The binder covers a patch of loops and short helices on a BD-FAE-like domain-containing protein from Bacillales, a surface that mixes a tryptophan, glycines, histidines and acidic side chains. Every structure and binding verdict here comes from computation, not experiment.

Target sequence: MSDSTSEILLWPEGAPLAKGAERDDCPSITPYLVQANKPVAAVVICPGGGYWLKAPHEGEPIARWLNSIGISAFVLHYRTADADYHYPCPLLDAQRAIRTVRCRAEEWNVDPDRIGILGFSAGGHLAGSIATLANVSFAEGHPLDAIDSLDAKPNALVLGYPVITMGDGSHSGSFDNLLKGQTDPAIRVRFSLERNVDASTPQAFLWHTADDEGVPVTNSLLFAEALTKYGVPYDLHVFRKGAHGLGLAEDDAHVGKWTVVCAQWLQAIGFASIPVTAP

The starting binder, a 70-residue minibinder: MKTPREKLFEEFFEEYVKDLTPEEFRKENKDEFREFLLSYEDNNYFDYMTELEFKGYFEIFFEFFKEKKK

Co-folded model of the target and the binder:
Amino acid sequence: MSDSTSEILLWPEGAPLAKGAERDDCPSITPYLVQANKPVAAVVICPGGGYWLKAPHEGEPIARWLNSIGISAFVLHYRTADADYHYPCPLLDAQRAIRTVRCRAEEWNVDPDRIGILGFSAGGHLAGSIATLANVSFAEGHPLDAIDSLDAKPNALVLGYPVITMGDGSHSGSFDNLLKGQTDPAIRVRFSLERNVDASTPQAFLWHTADDEGVPVTNSLLFAEALTKYGVPYDLHVFRKGAHGLGLAEDDAHVGKWTVVCAQWLQAIGFASIPVTAP
Amino acid sequence: MKTPREKLFEEFFEEYVKDLTPEEFRKENKDEFREFLLSYEDNNYFDYMTELEFKGYFEIFFEFFKEKKK
Repeated sequence: MSDSTSEILLWPEGAPLAKGAERDDCPSITPYLVQANKPVAAVVICPGGGYWLKAPHEGEPIARWLNSIGISAFVLHYRTADADYHYPCPLLDAQRAIRTVRCRAEEWNVDPDRIGILGFSAGGHLAGSIATLANVSFAEGHPLDAIDSLDAKPNALVLGYPVITMGDGSHSGSFDNLLKGQTDPAIRVRFSLERNVDASTPQAFLWHTADDEGVPVTNSLLFAEALTKYGVPYDLHVFRKGAHGLGLAEDDAHVGKWTVVCAQWLQAIGFASIPVTAP
Repeated sequence: MKTPREKLFEEFFEEYVKDLTPEEFRKENKDEFREFLLSYEDNNYFDYMTELEFKGYFEIFFEFFKEKKK
């Protein structure tokens, strides 16, 4: 049995569009498995970093928090612009991560109908893209394997201070990195995620701070408005004050409560199995 | 064949820190690395980088630095 913290390549024989076989060319997931007598929910984590890097504080610490509430986690090491990877590669990697967890659910004691995706900032844009564009083929012409036949649509979506819109309040650094070399306006409009919500979008939990100077709170407000329009269940929690990018926000007594309300939401939707007791 | 990260890291290493030991670098060069990133014209993401993202990226550079010194 492999070590639960060892990286697992998403494509052992080489990823689509890979430029080589170095570590940066080989997207992977790191599993953080909970031991339980019954299958548990799982969450794929997309750390932020402007589609340039994957921020460590939005990876493993989030996985450990999910483990503390009985949820197995998989940190996604998606390809990014610091290795000269752009659209469609991060999307391919995130779709493959969901499919891989679904494929190996029995091995990992995961319920294949309770696989969520979680992301922060630009990783929130990636997570939201997978939730709203789950069955769009991003690798036209690339040979598919058996894993690629599995559903890439997550069963739940968790977004922390996400990049959402290409309009007012956009995070241009993220879009410049994601869409470098893409001049087609239709591709650029497609990645304004509030426009892609429909009735099949998975239920969502969003949190943000009202004074976020990096990614304006209007990103979460636009996405929530679209969820409302299509009758998609969601929680939206906006804290009055806090810098962009706080992750768990452990040092902020107010913003850090996002993990408490998120855990309660995860229990309400059947993802977390640990009883929540009144203080 | 160098990636954008390798080009950026090698430029900072060669121009600013190649003569330092790992202990000297870590003690004194965090602010200089930050200023280098902010002045780097090829990527406007660095203008948006949060303090926590920067701290993580500094550690990634430090691992690169240690490898160059072997």

Swaps always refer to binder residues, and each mutant is made from the best design so far and compared with it.

How should R5Y + L52E rank against the starting design in predicted binding? Far below it. In the starting binder, R5 forms salt bridges with the target's D24 and D82, while L52 rests against its H57 and L246. Tyrosine removes the positive charge and glutamate puts a charge on a hydrophobic contact. Either could be costly, but the mutant has no reliable pose to inspect.

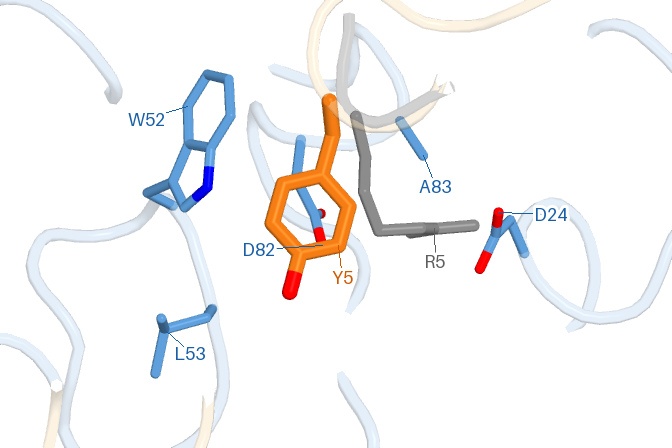
R5Y laid onto the earlier pose near target D24 and D82, with the old side chain gray, the new one orange and target residues blue. The close-ups each come from a single predicted structure, whose polar contacts are dashed; the text counts only contacts that most of the models share.

What does R5I + N43L + Y48L do to complex formation? It is predicted to be strongly disfavoured. Isoleucine cannot keep R5's salt bridges, and leucine cannot repeat Y48's hydrogen bond to target S172. N43, beside target W52, changes too, and with no trustworthy placement for the binder, the causes cannot be separated.

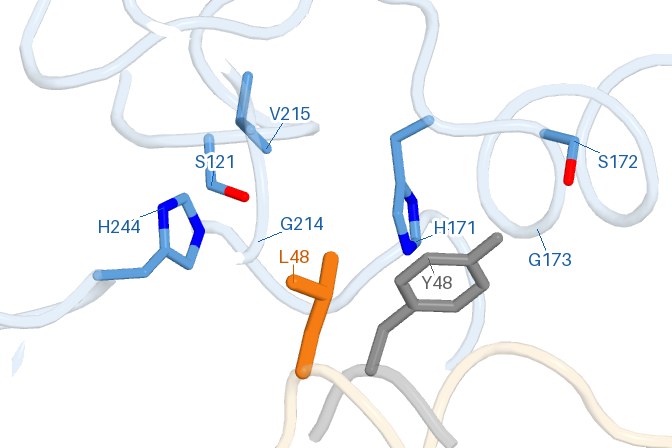
Y48L near target H171, S172 and G173.

What is the net effect of F36A + N44P + Y48E? A net gain in predicted binding, making this the best design so far. Y48, in helix 3, lay against target H171 and G173 and hydrogen-bonded to S172. Glutamate hydrogen-bonds to H171, S172 and the G173 backbone, so a carboxylate plausibly suits this polar spot better. P44 gives up asparagine's bond to target D176, and position 36 has no steady contact either way.

Nearby, binder Y45 gains a hydrogen bond to the target's G49 backbone and contact with G173, while N43 leaves W52 and now bonds to target N177. The swaps share the credit, and all carry forward.

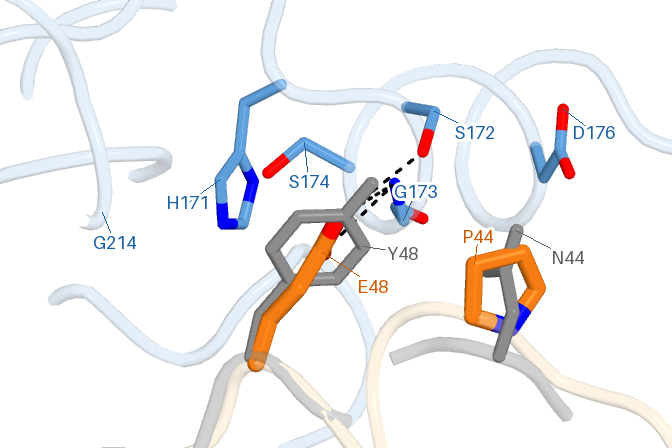
Y48E and N44P beside target H171, S172, G173 and D176.

In the model, does N43Y + F62Y tighten or loosen the complex? It loosens it. The tyrosine at loop position 43 leans on target W52 and abandons the hydrogen bond to N177, apparently a poor trade. Position 62 stays off the interface, though it could matter through the fold.

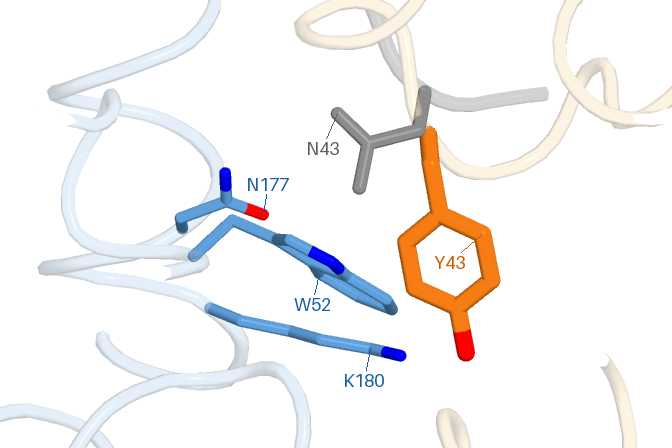
N43Y near target W52 and N177.

Would T3S + Y40E + L52M hurt the binder's grip? Yes, it is predicted to weaken binding. S3 adds a hydrogen bond to the target's D82 backbone, and M52 keeps leucine's contacts with H57 and L246. However, E40 loses tyrosine's faint touch on target W52, and binder N43 shifts from N177 to W52, which may contribute.

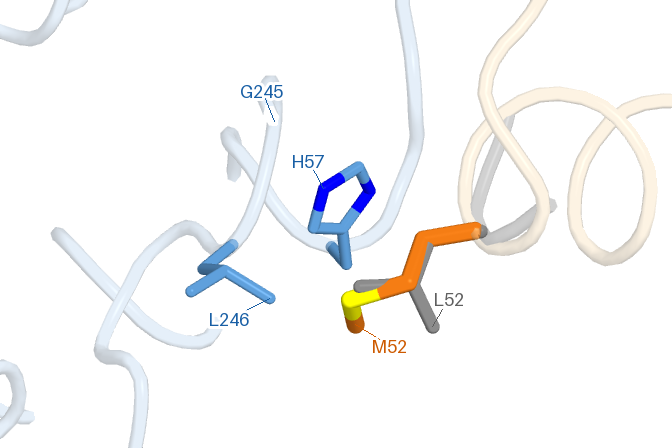
L52M beside target H57, G245 and L246.

Where should R5Y + E53I rank in predicted binding? Far below the best design so far, with no dependable pose. Binder E53 sits near target E58, so removing its charge might relieve repulsion. Any such benefit may be swamped by losing R5's salt bridges to the target's aspartates.

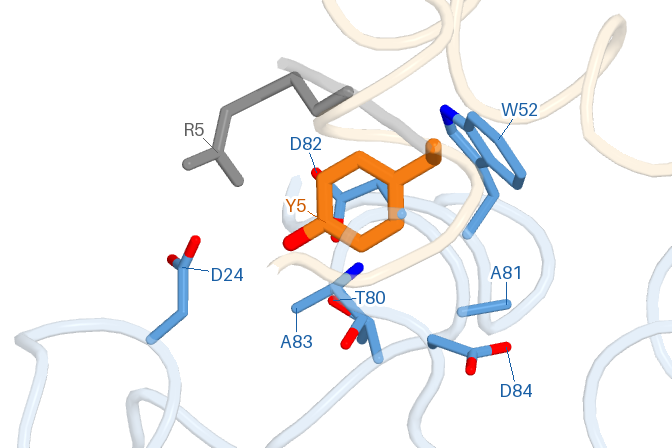
R5Y laid onto the earlier pose near target D24, D82 and A83.

How does Y40F + F46N affect complex formation? It is predicted to be heavily disfavoured, and no convincing complex emerges. Binder Y40 only grazes target W52, whereas F46 packs against it. Replacing that ring with a small polar amide seems likelier to matter than removing Y40's hydroxyl.

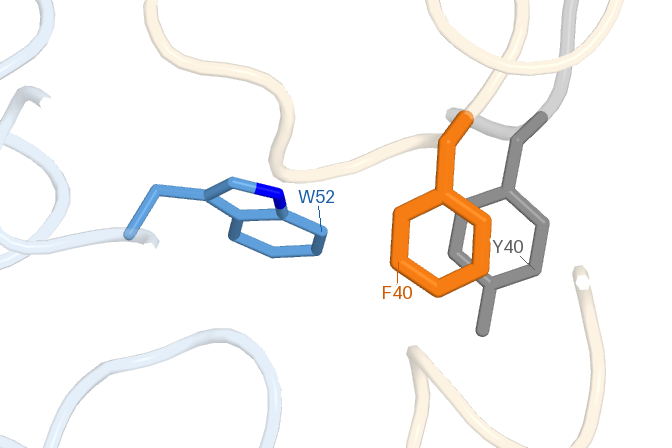
Y40F near target W52.

What net effect does M49Y + L52P + Y57N have? A large loss in predicted binding, with the binder's position left uncertain. Proline may distort helix 4 where L52 meets target H57 and L246. Asparagine lacks the ring that Y57 sets against target W52 and L53 while hydrogen-bonding to W52. M49 only brushes L53.

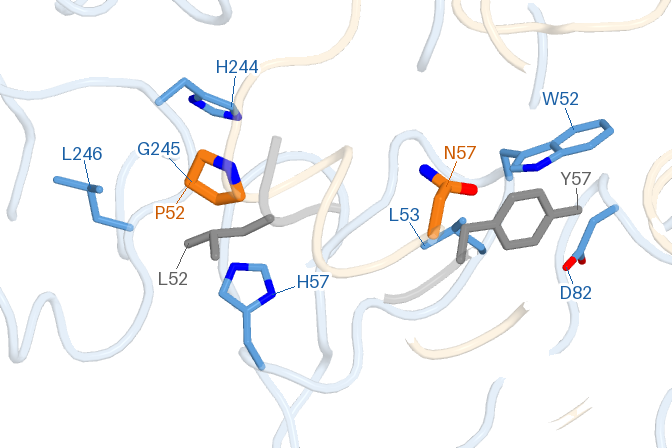
L52P and Y57N among target W52, L53, H57 and L246.

Does P4E + Y45D + E48P tighten or loosen the modelled complex? It loosens it greatly, leaving no credible pose. Binder P4 nestles against target W52 and D82 to D84, where a new acid would probably be repelled. Aspartate removes Y45's broad cover of the target's glycines, W52 and L53, and proline cannot make E48's side-chain hydrogen bonds.

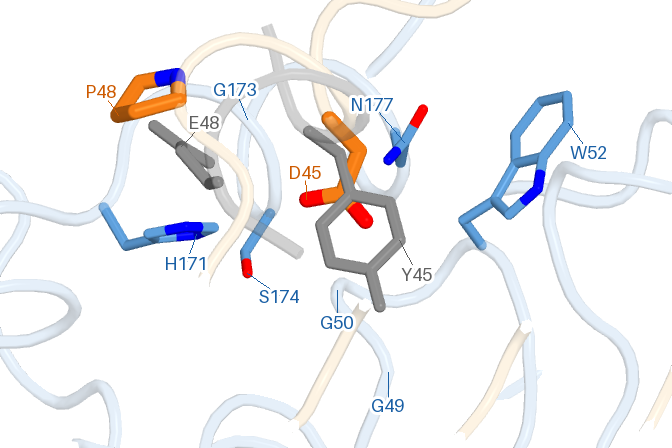
Y45D and E48P near target G49, W52, H171 and G173.

Would K55E + F64W hurt the binder's hold? No, it is predicted to improve it, and both swaps join the best design so far. Both lie in helix 4 without steady target contact, before or after, so contacts do not explain the gain. An effect on the binder's fold or overall charge is possible.

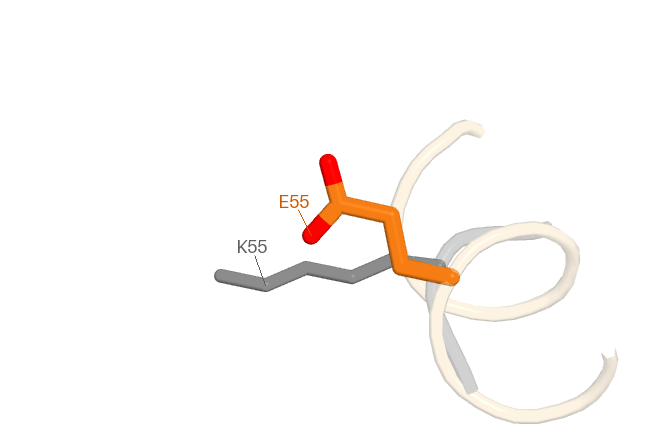
K55E, with no target residue close enough to draw.

How should F25V + E32D + N43F rank for predicted binding? Below the best design so far. Phenylalanine, like tyrosine earlier, exchanges N43's hydrogen bond to target N177 for packing on W52. Binder E6 no longer sits near the like-charged target D24, but that does not rescue the mutant. Positions 25 and 32 are off the interface.

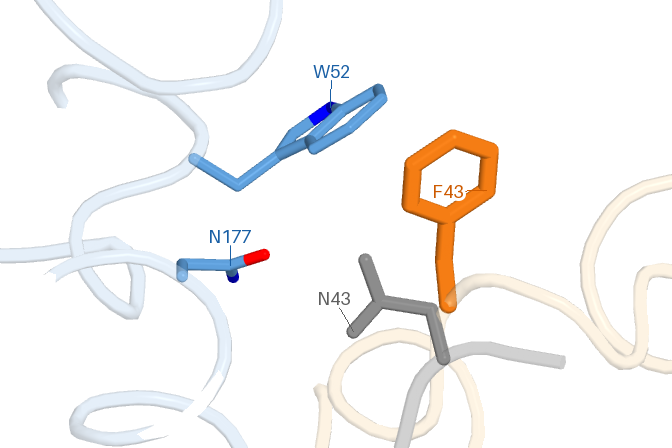
N43F between target W52 and N177.

What happens to complex formation with F13Y + N43F? It is predicted to be sharply disfavoured. F43 again leaves target N177 for W52, and binder Y45 loses touch with target G173. Position 13 makes no steady contact, so its share is unclear.

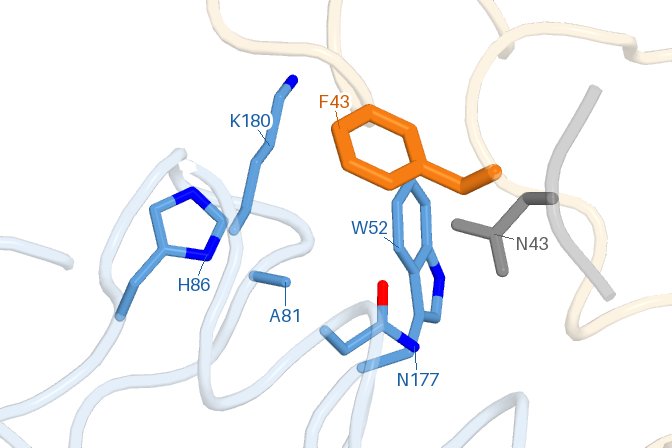
N43F near target W52, N177 and K180.

What is the net result of L38K + N43F? A large net loss in predicted binding. F43 makes the same exchange, and P44 joins it on target W52, but binder F46 loses that tryptophan. Y45 also loses its hold on target G173 and its bond to G49. The new ring may crowd helix 3, or K38, away from the target, may disturb the fold.

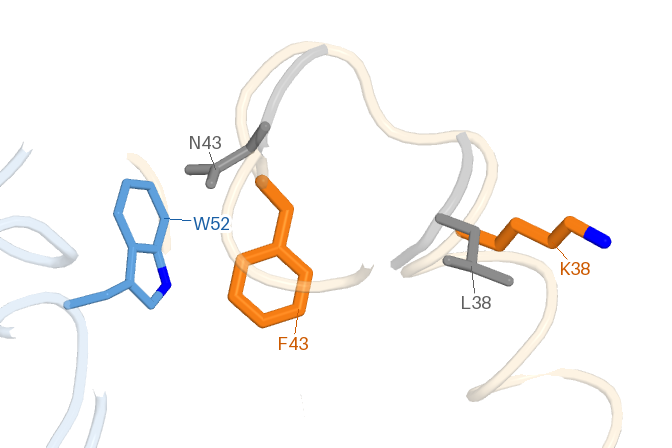
N43F and L38K with target W52, the old binder laid onto the new pose.

In the model, is the complex tighter or looser with F46R + E48L + L52E? Much looser. R46 drops phenylalanine's packing on target W52, and L48 touches H171 without glutamate's hydrogen bonds. E52 gains a hydrogen bond to target H57 but loses L246. Binder N43 and Y45 also lose their bonds to the target. Each swap appears to put the wrong chemistry against its patch.

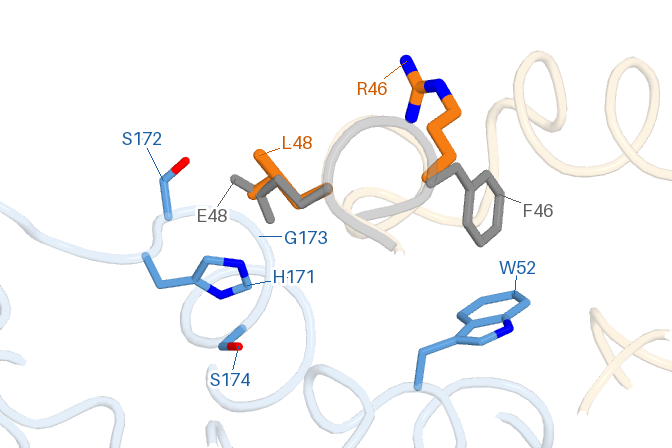
E48L and F46R near target W52, H171, S172 and G173.

Would R5K + L52S + G56K harm the grip? Yes, predicted binding weakens greatly. K5 keeps the salt bridge to target D24 and the backbone bond to D82, but not the D82 salt bridge, suggesting that charge alone does not replace arginine. Small S52 loses target H57 and L246, and K56's new contact with H57 does not make up the overall loss.

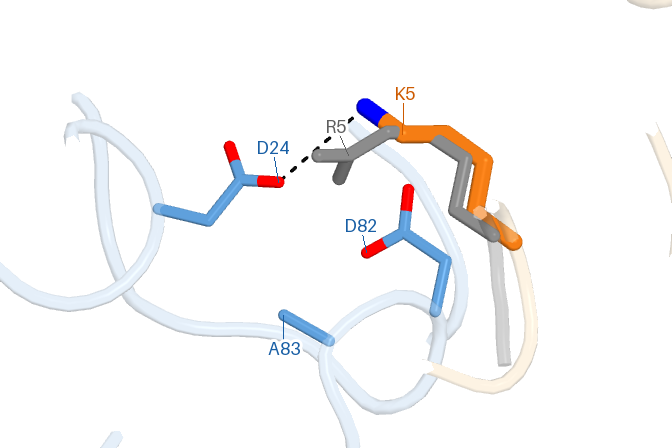
R5K beside target D24, D82 and A83.

Where should N43M + E48R + E53Y rank in predicted binding? Far below the best design so far, despite new contacts. R48 forms a salt bridge with target E213, and Y53 hydrogen-bonds to E58 while packing on A55, H57 and G245. But the binder shifts: position 48 leaves target H171 to G173, M43 leaves N177 for W52, and Y45 loses W52, L53 and its G49 bond. Those losses seem to outweigh the additions.

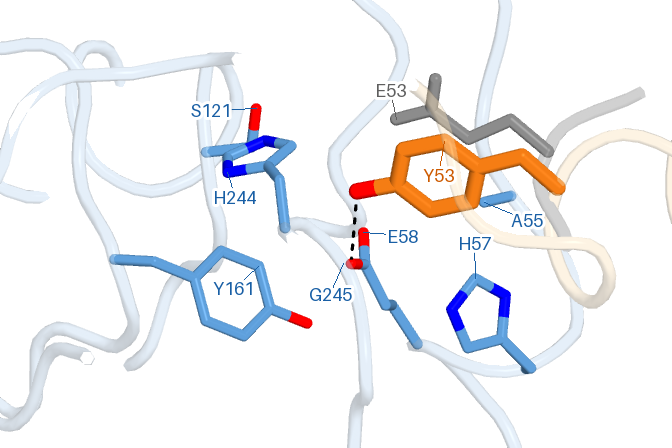
E53Y among target A55, H57, E58 and G245.

How does D31E + N43F bear on complex formation? It is predicted to be strongly disfavoured. D31E is a conservative swap away from the target. F43 once more trades target N177 for W52, while binder Y45 loses L53, G173 and its G49 bond. The recurring pattern implicates N43F, although it is never tested alone.

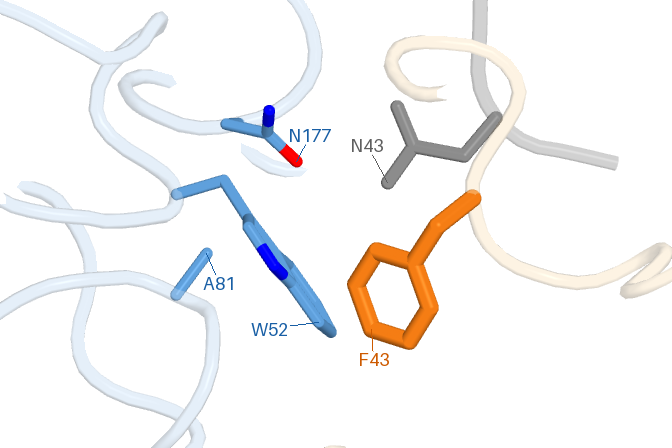
N43F near target W52, A81 and N177.

The best design overall carries F36A + N44P + Y48E + K55E + F64W. It has a confidently modelled interface and is predicted to bind better than the start.

Final sequence: MKTPREKLFEEFFEEYVKDLTPEEFRKENKDEFREALLSYEDNPYFDEMTELEFEGYFEIFFEWFKEKKK

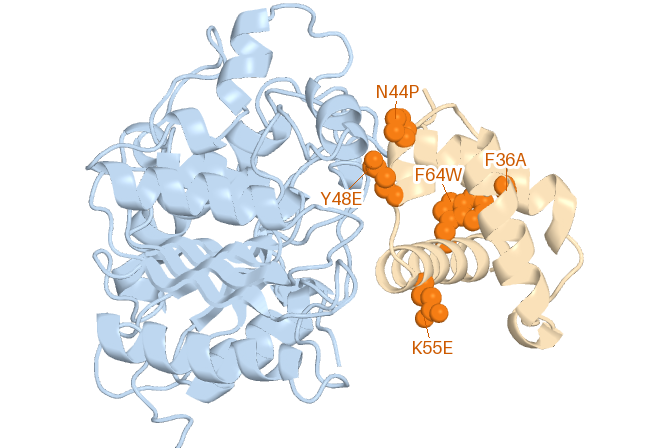
The final complex, with the target pale blue, the binder pale orange and side chains that differ from the start as orange spheres.

The predictions favor a binder that surrounds the target's W52 with proline at 4 and aromatic rings at 45, 46 and 57, with Y45 also bonding to the target's G49 backbone. They favor arginine at 5 for target D24 and D82, and leucine at 52 for H57 and L246. The polar contacts appear to suit glutamate at 48, facing target H171 to G173, and asparagine at 43, facing N177.

They argue against large hydrophobic side chains at 43, losing the arginine at 5, polar replacements at 45, 46, 52 or 57, and new contacts that come at the expense of Y45's seat. Because every mutant combines swaps, each of these preferences remains an inference.